Fitting a nanobody to an archaeal DUF3227 protein

The target is a DUF3227 domain-containing protein from a Candidatus Bathyarchaeota archaeon.

Target sequence: MGLVRMACGEDKEIIEVFRNVFRRVISSCLGGSVVEAVLFLLRERLRRDPFEVLWDDPKAFYSEMFRVFGDGAKVLVSVLVVGINNKYGLREDPSRLLEVMRSGQGSPDYVRSFMRRVAEVAGGE

Starting nanobody: QVQLQESGGGLVQAGGSLRLSCAGSGRLSSFYSVAWFRQAPGKEREFVSSITMSDGSTVYRDSVKGRFTIARDNAANAVYLQMNSLKPEDTAVYYCAARLSLRGPYYWGQGTQVTVSS

Folding the sequences together gives this model.
């Protein structure tokens, strides 16, 4: 029996599980050296944990992805979402996620809900 | 040490409905989430649906979305899986599972058999 959980503690667990999902899926699809290069470059440019930025400000996250990878940013997000769908039996919409991240409209709530759904299915791995 | 018990399984014709119930020896509302998994013979156990106990938000496997509904009843200390439009491919042992945190281990029930005849 645990003590009352803080809301920020739940956010950190979601972020950590999602980070691990990102690593596994991108590594499976594009290779381990690719995933490490992506995370290193994003961390250097964002000066923060990239997944905390994704949680707080998805538009800023995507903007730095675009600065680093150009048009490849769309491909990377799509590979991630399709890979998540295949691995966990989900039907998340890559185009919807990309639209929300690019525009910023509704982005913290939609992206947070996406991250939570993925983390819930993948948690405990 | 939490114990979970499933009930409501059985034999049903394709297109039919069943409602599974999960009861716990302790308060289910104390868990982070409660989930249903299923396992057909010779296959890996697979996620079906979950509900986050703090806010009632849900996740569904794509193949059951629109047909299955997970719901909680905190007063009855139970979580339900309403299964409609059942198909033969839904045939499996269904397990209730609960965890105290997203990264923590699941506590598993014993399972209940669901068999959908064509």
């Amino acid at each position: 029996m645990g003590l009352v959980r803080m809301a920020c503690g739940e956010d950190k667990e979601i972020i950590e599980v999602f980070r691990n999902v990102f690593r596994r899926v991108i590594s499976s699809c594009l290779g381990g050296s690719v995933v490490e290069a992506v995370l290193f470059l994003l961390r250097e440019r964002l000066r923060r944990d990239p997944f905390e930025v994704l949680w707080d400000d998805p538009k800023a996250f995507y903007s730095e992805m675009f600065r680093v990878f150009g048009d490849g940013a769309k491909v990377l997000v799509s590979v991630l979402v399709v890979g998540i769908n295949n691995k966990y039996g989900l039907r998340e919409d890559p185009s919807r996620l990309l639209e929300v991240m690019r525009s910023g409209q509704g982005s913290p709530d939609y992206v947070r809900s996406f991250m939570r759904r993925v983390a819930e299915v993948a948690g405990g791995e | 040490q939490v114990q979970l018990q499933e009930s409501g399984g059985g034999l049903v014709q394709a297109g039919g409905s069943l409602r599974l119930s999960c009861a716990g020896s302790g308060r289910l509302s104390s868990f982070y989430s409660v989930a249903w998994f299923r396992q057909a013979p010779g296959k890996e156990r697979e996620f079906v649906s979950s509900i986050t106990m703090s806010d009632g938000s849900t996740v569904y496997r794509d193949s059951v979305k629109g047909r299955f509904t997970i719901a909680r009843d905190n007063a009855a200390n139970a979580v339900y899986l309403q299964m409609n439009s059942l198909k033969p491919e839904d045939t499996a042992v269904y397990y209730c599972a609960a965890r105290l945190s997203l990264r923590g281990p699941y506590y598993w029930g014993q399972g209940t058999q669901v068999t959908v005849s064509s």

The site is mostly helical. One target stretch offers acidic E10, E13 and E16 beside nonpolar I14 and V17. Another offers R116, R117, A119, E120 and V121, and target loops add G89 to R91, G123 and G124.

Numbering runs sequentially along each chain, with no antibody scheme, and residues belong to the binder unless assigned to the target. Every structure and every effect on binding here is computed, not measured. The starting nanobody is our first running best.

Problem 1. True or false: swapping S to A at position 30 and T to G at position 58 would outperform the running best.

Solution. False, it is predicted to underperform, so we keep the start. Neither position holds a steady target contact before or after, so contacts do not explain the drop.

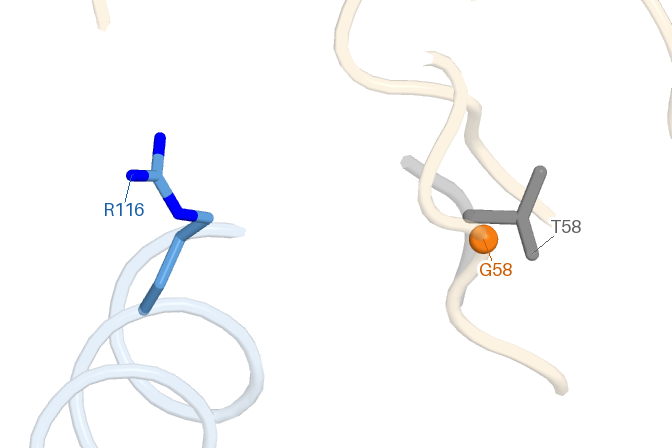
T to G at position 58 near target R116, with old side chains gray, new ones orange and target residues blue. In every panel, a dashed line is a polar contact in that particular model; only those that persist from model to model count as bonds in the text.

Problem 2. What do F to Y at position 31 and L to I at position 102 do to the strength of the complex?

Solution. They are predicted to weaken it, and are dropped. In CDR3, L102 rests against target E13, I14, V17 and A119, and its backbone hydrogen-bonds to that glutamate. Isoleucine reaches target E120 but loses the bond, along with target I14 and V17. Its earlier branching may fit poorly, though position 31, off the interface, changes too.

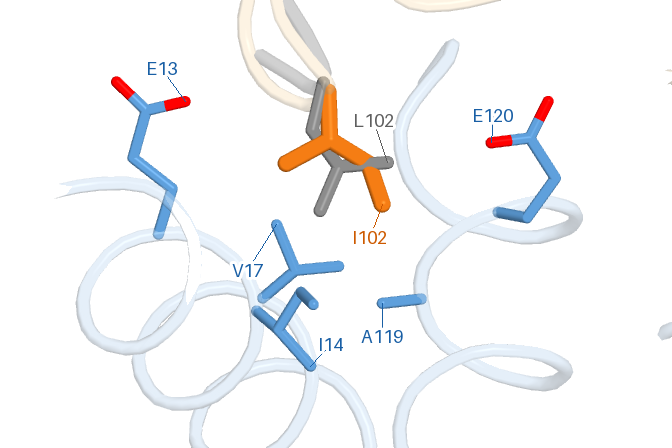
L to I at position 102, with target E13, I14, V17 and A119.

Problem 3. Do S to N at position 33, R to L at position 103 and Y to N at position 106 improve binding, or are they a liability?

Solution. Neither; the prediction is neutral, and the start stays. L103 adds target E13 and E16 to arginine's contact with target V17. N33 keeps serine's hydrogen bond to target E120, and position 106 remains peripheral. Elsewhere, Y32 gains a bond to target E120 while S50 loses its own and R99 loses its salt bridge, so the changes may cancel.

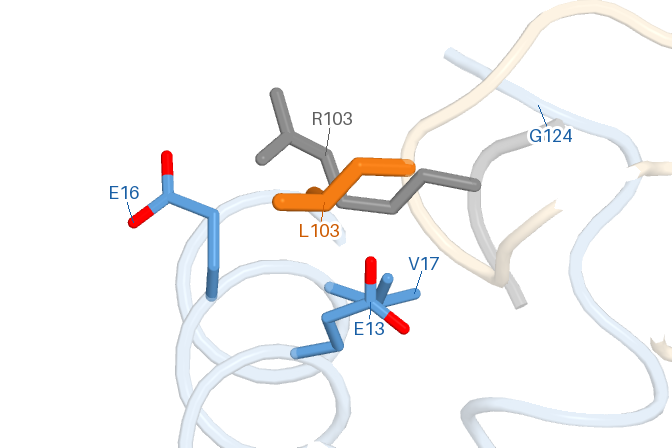
R to L at position 103, with target E13, E16 and V17.

Problem 4. Consider S to R at position 30 and L to D at position 102. Worth it?

Solution. Probably not; binding is predicted to fall sharply, and the binder cannot be placed reliably. S30 has no steady contact to lose, so the likelier cause is putting a carboxylate beside the target's nonpolar I14 and V17 and acidic E13.

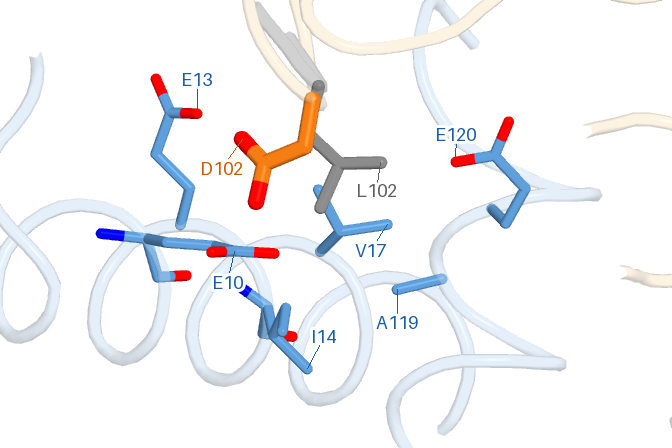
L to D at position 102, overlaid on the earlier pose beside target E13, I14 and V17.

Problem 5. True or false: S to D at position 57, S to I at position 101 and L to F at position 102 would beat the running best.

Solution. False, the variant is predicted to fall far short, with no dependable binding arrangement. The two serines only graze target R116 and E13, respectively. Phenylalanine may be too bulky for leucine's place, but we cannot separate the three swaps.

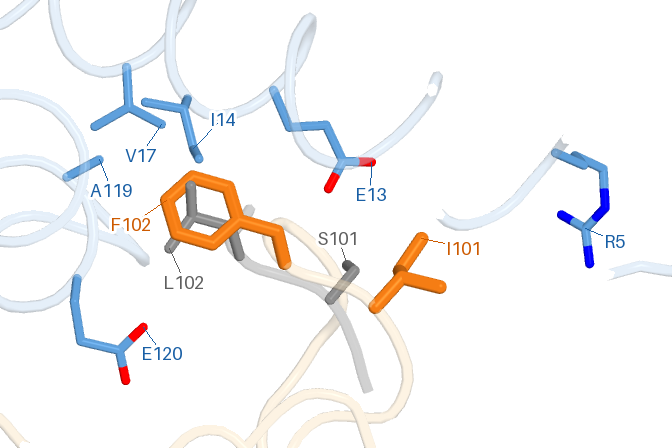
L to F at position 102 and S to I at position 101, with target E13, I14 and V17.

Problem 6. What do S to K at position 33 and L to K at position 100 do to the complex?

Solution. They weaken it greatly in the prediction, leaving its geometry uncertain. Lysine might seem a natural partner for target E120, but it may not fit where little S33 makes its hydrogen bond. L100 has no steady target contact and could instead support CDR3's shape.

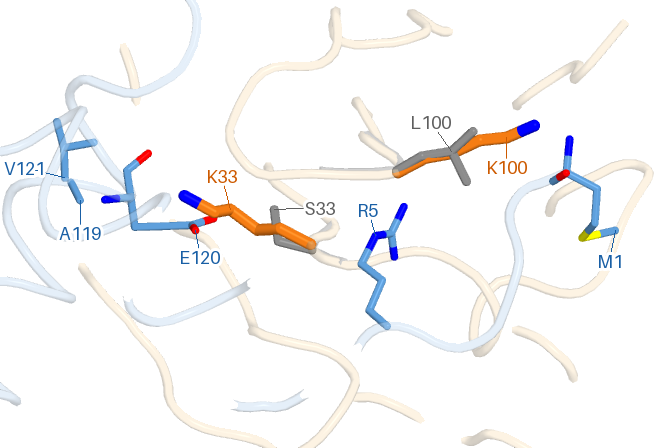
S to K at position 33 and L to K at position 100, overlaid on the earlier pose near target E120.

Problem 7. Do Y to K at position 32 and R to L at position 103 improve binding, or are they a liability?

Solution. They improve predicted binding, giving a new running best. L103 again spreads from target V17 onto E13 and E16, plausibly suiting the valine and the glutamates' carbon stems. K32 only brushes target E10, where tyrosine packed. L102 gains a backbone hydrogen bond with target G124, while S33 and S50 lose their bonds to target E120. Since L103 also appears in step 3's tie, we cannot credit it alone.

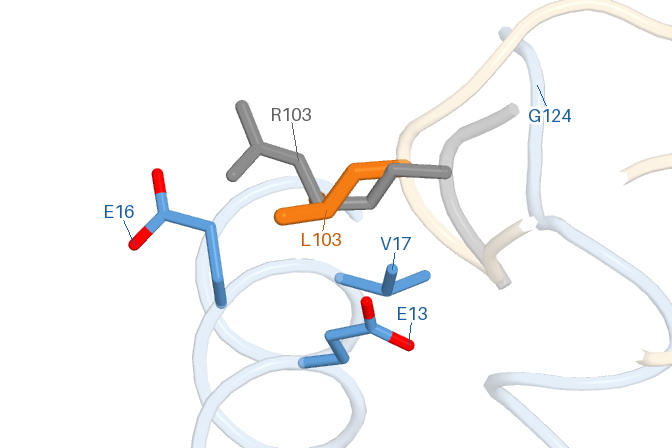
R to L at position 103, with target E13, E16, V17 and G124.

Problem 8. Suppose we swap S to Y at position 50, S to N at position 101 and L to D at position 102. Worth it?

Solution. Probably not; a steep fall in binding is predicted, and no trustworthy pose emerges. Both serines touch the target only lightly, whereas replacing L102 again puts charge at a well-packed position. Tyrosine might also crowd target E120.

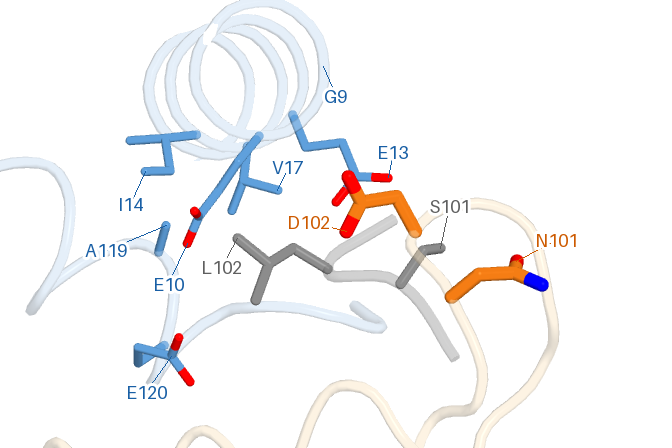
L to D at position 102 and S to N at position 101, overlaid on the earlier pose near target E13 and I14.

Problem 9. True or false: S to N at position 33 and S to F at position 57 would outperform the running best.

Solution. True, better binding is predicted, and both swaps carry forward. In CDR2, F57 lies against target R116 and R117, where serine had no steady contact; aromatic rings suit arginine's long stem and flat head. N33 turns a glancing contact with target E120 into a hydrogen bond. Target R116 also gains a hydrogen bond from T52 and a salt bridge from D55.

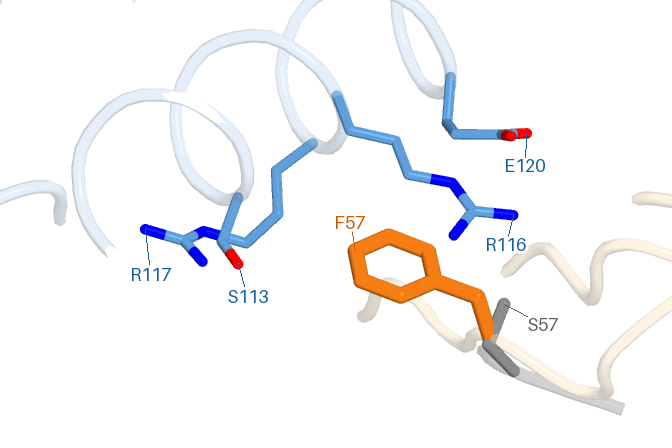
S to F at position 57, with target R116 and R117.

Problem 10. What do F to L at position 31 and F to S at position 57 do to the strength of the complex?

Solution. They are predicted to weaken it greatly. Position 31 stays off the interface, but serine gives up the ring's packing against both target arginines. Also lost are K32's salt bridge to target E13 and the hydrogen bonds from N33 to target E120 and T52 to target R116. The ring may steady this wider network.

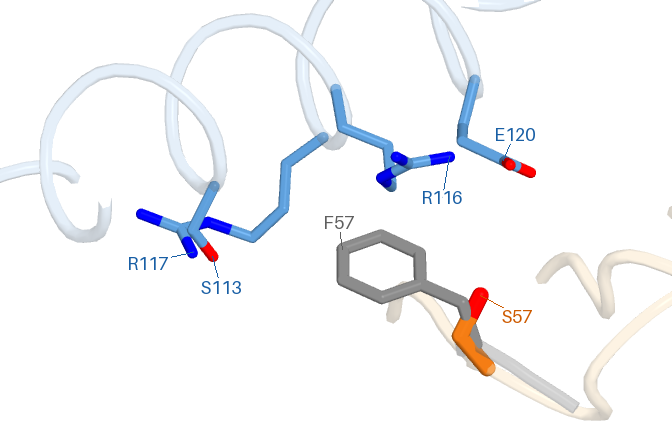
F to S at position 57, with target R116, R117 and E120.

Problem 11. Do L to D at position 102 and Y to L at position 106 improve binding, or are they a liability?

Solution. They are a severe predicted liability, with no reliable placement of the binder. Y106 merely skims target E120, while L102 packs against target E13 and I14. Every variant with D102 fares this way despite different companion swaps, which suggests the patch rejects a negative charge.

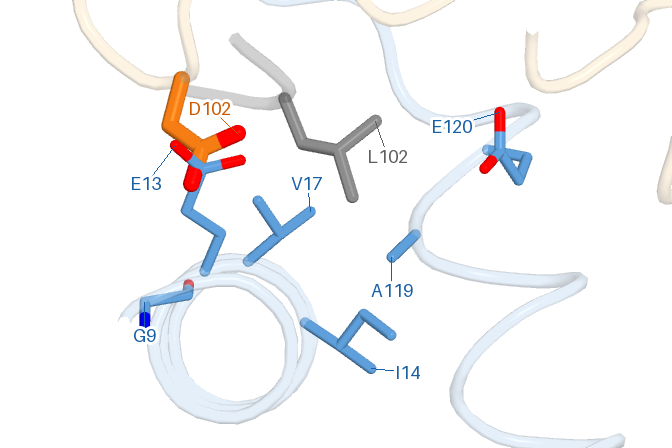
L to D at position 102, overlaid on the earlier pose near target E13, I14 and V17.

Problem 12. How about R to K at position 99 and Y to R at position 106? Worth it?

Solution. Not for binding; no real change is expected, and neither is kept. Position 99 trades a hydrogen bond to the backbone of target E120 for packing against target G123. R106 reaches the backbone of target V121 with a hydrogen bond that tyrosine lacks. Meanwhile V59 leaves target E120 and D62 leaves target L90, so gains and losses perhaps balance.

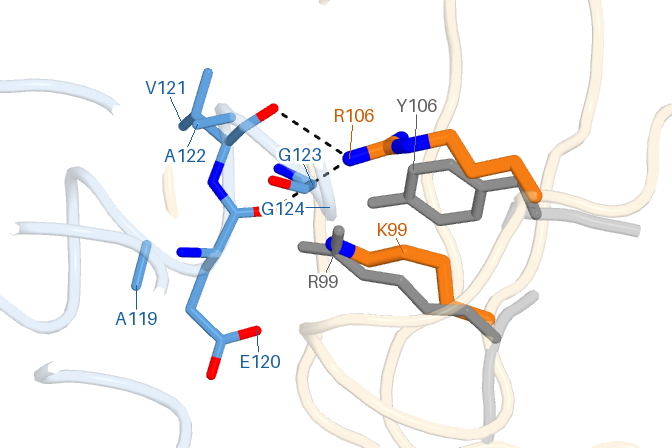
R to K at position 99 and Y to R at position 106, with target E120, V121 and G123.

Problem 13. True or false: D to E at position 55 and Y to F at position 106 would beat the running best.

Solution. False, weaker binding is predicted. D55 forms a salt bridge with target R116, but the longer glutamate sits near the like-charged target E10 instead. T52 loses its hydrogen bonds to target R116 and E120, while position 106 stays marginal. Length seems to matter even when charge is conserved.

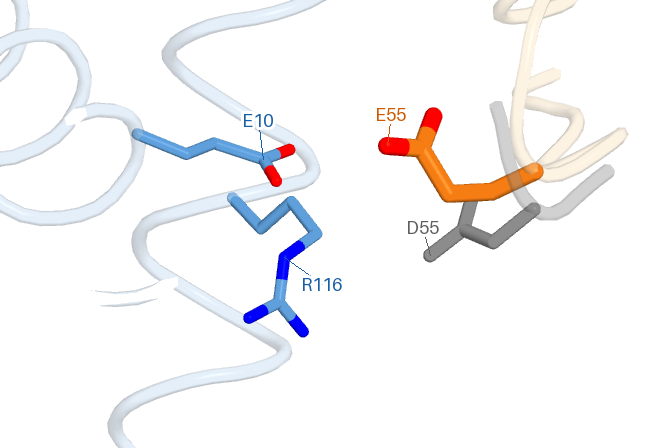
D to E at position 55, with target E10 and R116.

Problem 14. What do F to S at position 57 and G to S at position 104 do to the complex?

Solution. They are expected to weaken it. Position 104 loses only a faint touch on target G124. Without the ring at 57, the packing on the target arginines goes, and K32, N33 and T52 lose the same bonds as in step 10.

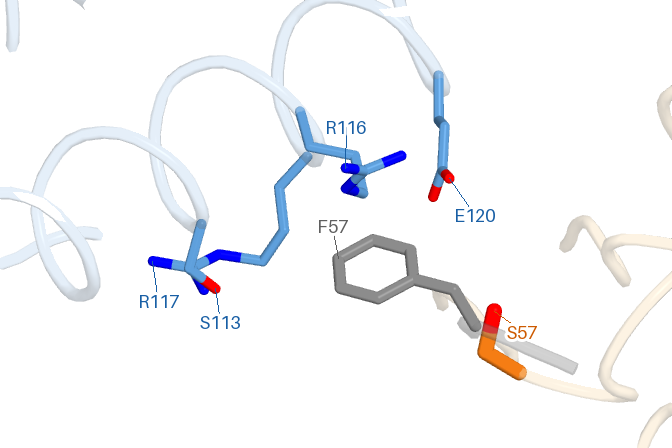
F to S at position 57, with target S113, R116 and R117.

Problem 15. Do N to Q at position 33 and F to S at position 57 help binding, or are they a liability?

Solution. They are a large predicted liability. Q33 still bonds to target E120, now at its backbone. S57 leaves the target arginines, and target R116 loses its bonds to both T52 and D55. Ring removal is the common thread with steps 10 and 14, though glutamine may add to the cost.

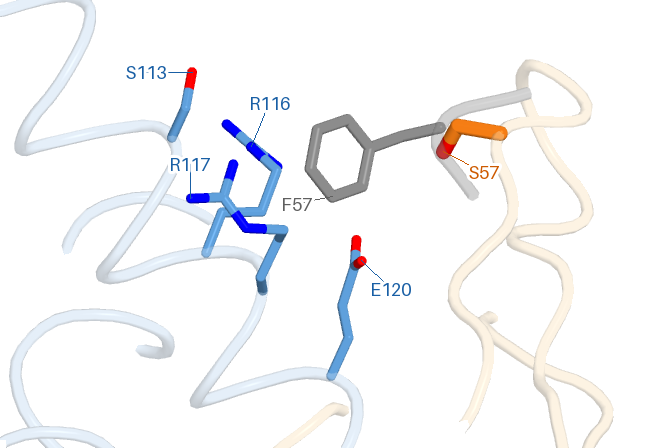
F to S at position 57, beside target R116, R117 and E120.

Problem 16. Consider K to H at position 32, D to Y at position 55 and S to K at position 101. Worth it?

Solution. Probably not; binding is predicted to fall. H32 exchanges the salt bridge with target E13 for packing on target E10 and E120, hydrogen-bonding to the latter. Y55 trades the salt bridge with target R116 for scattered light touches, and T52 again loses its hydrogen bonds. Position 101 still only grazes target E13. As in step 13, losing D55 is a plausible cause.

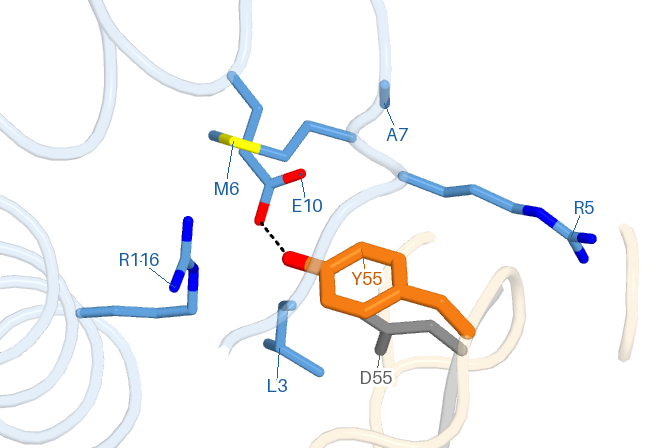
D to Y at position 55, with target R5, E10 and R116.

Problem 17. True or false: T to K at position 52 and S to T at position 101 would outperform the running best.

Solution. False, it is predicted to do far worse. K52 gains a salt bridge with target E10 but surrenders threonine's hydrogen bonds to target R116 and E120. Position 101 remains at the fringe, and L102 loses its backbone bond to target E13. The new charge pair apparently cannot repay those losses.

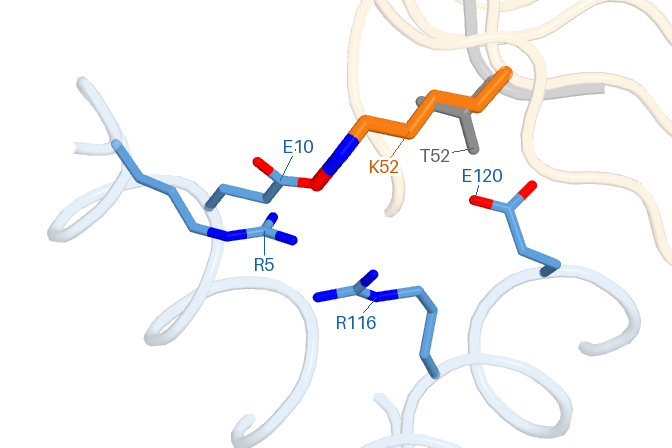
T to K at position 52, with target E10, R116 and E120.

Problem 18. What do K to Y at position 32, M to R at position 53 and Y to Q at position 106 do to the strength of the complex?

Solution. They are predicted to strengthen it, and all three are kept. Y32 gives up the salt bridge with target E13 to pack against target E10 and E120, hydrogen-bonding to the latter. R53 brushes target E10, where methionine had no steady contact, and Q106 slips off the interface. S54 gains a hydrogen bond to target E10 and L102 regains target A119, although T52's bond to target R116 and R99's to target E120 go. No single swap can claim the gain.

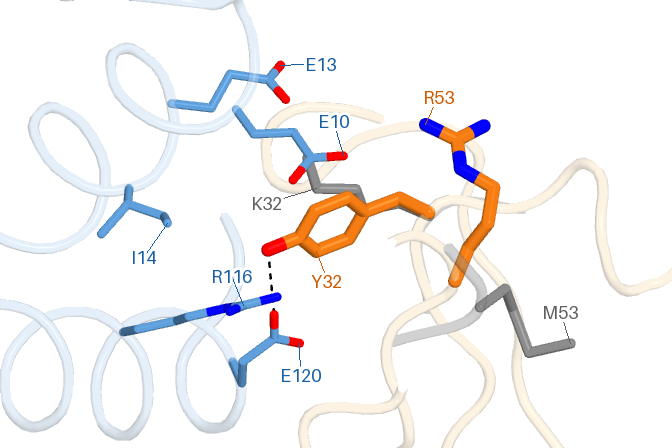
K to Y at position 32 and M to R at position 53, with target E10, E13 and E120.

This design is the overall best, with a confidently modelled interface and far better predicted binding than the start.

Final nanobody: QVQLQESGGGLVQAGGSLRLSCAGSGRLSSFYNVAWFRQAPGKEREFVSSITRSDGFTVYRDSVKGRFTIARDNAANAVYLQMNSLKPEDTAVYYCAARLSLLGPQYWGQGTQVTVSS

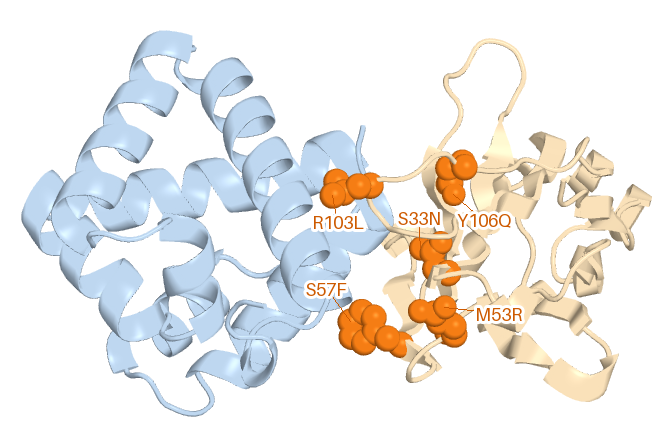
The whole final complex, with the target pale blue, the binder pale orange and side chains that differ from the start as orange spheres.

So what does this target want? The predictions favor leucines at 102 and 103 over the target's E13, I14 and V17 patch, and an aromatic ring at 57 against target R116 and R117. Around them they favor well-placed polar groups: Y32, N33 and T52 bonding to target E120, S54 to target E10, and a short acid at 55 pairing with target R116. Several untested residues complete the interface, with F47 on target V121, V59 on target R117 and E120, and R61 and D62 along the target's G89 loop.

The predictions most consistently disfavor aspartate at 102 and a return to serine at 57. They also caution against isoleucine or phenylalanine at 102, lysine at 33 or 52, and larger residues at 55, though each is tried only alongside other swaps. On this highly charged surface, they appear to reward a side chain that fits over one that merely brings the opposite charge.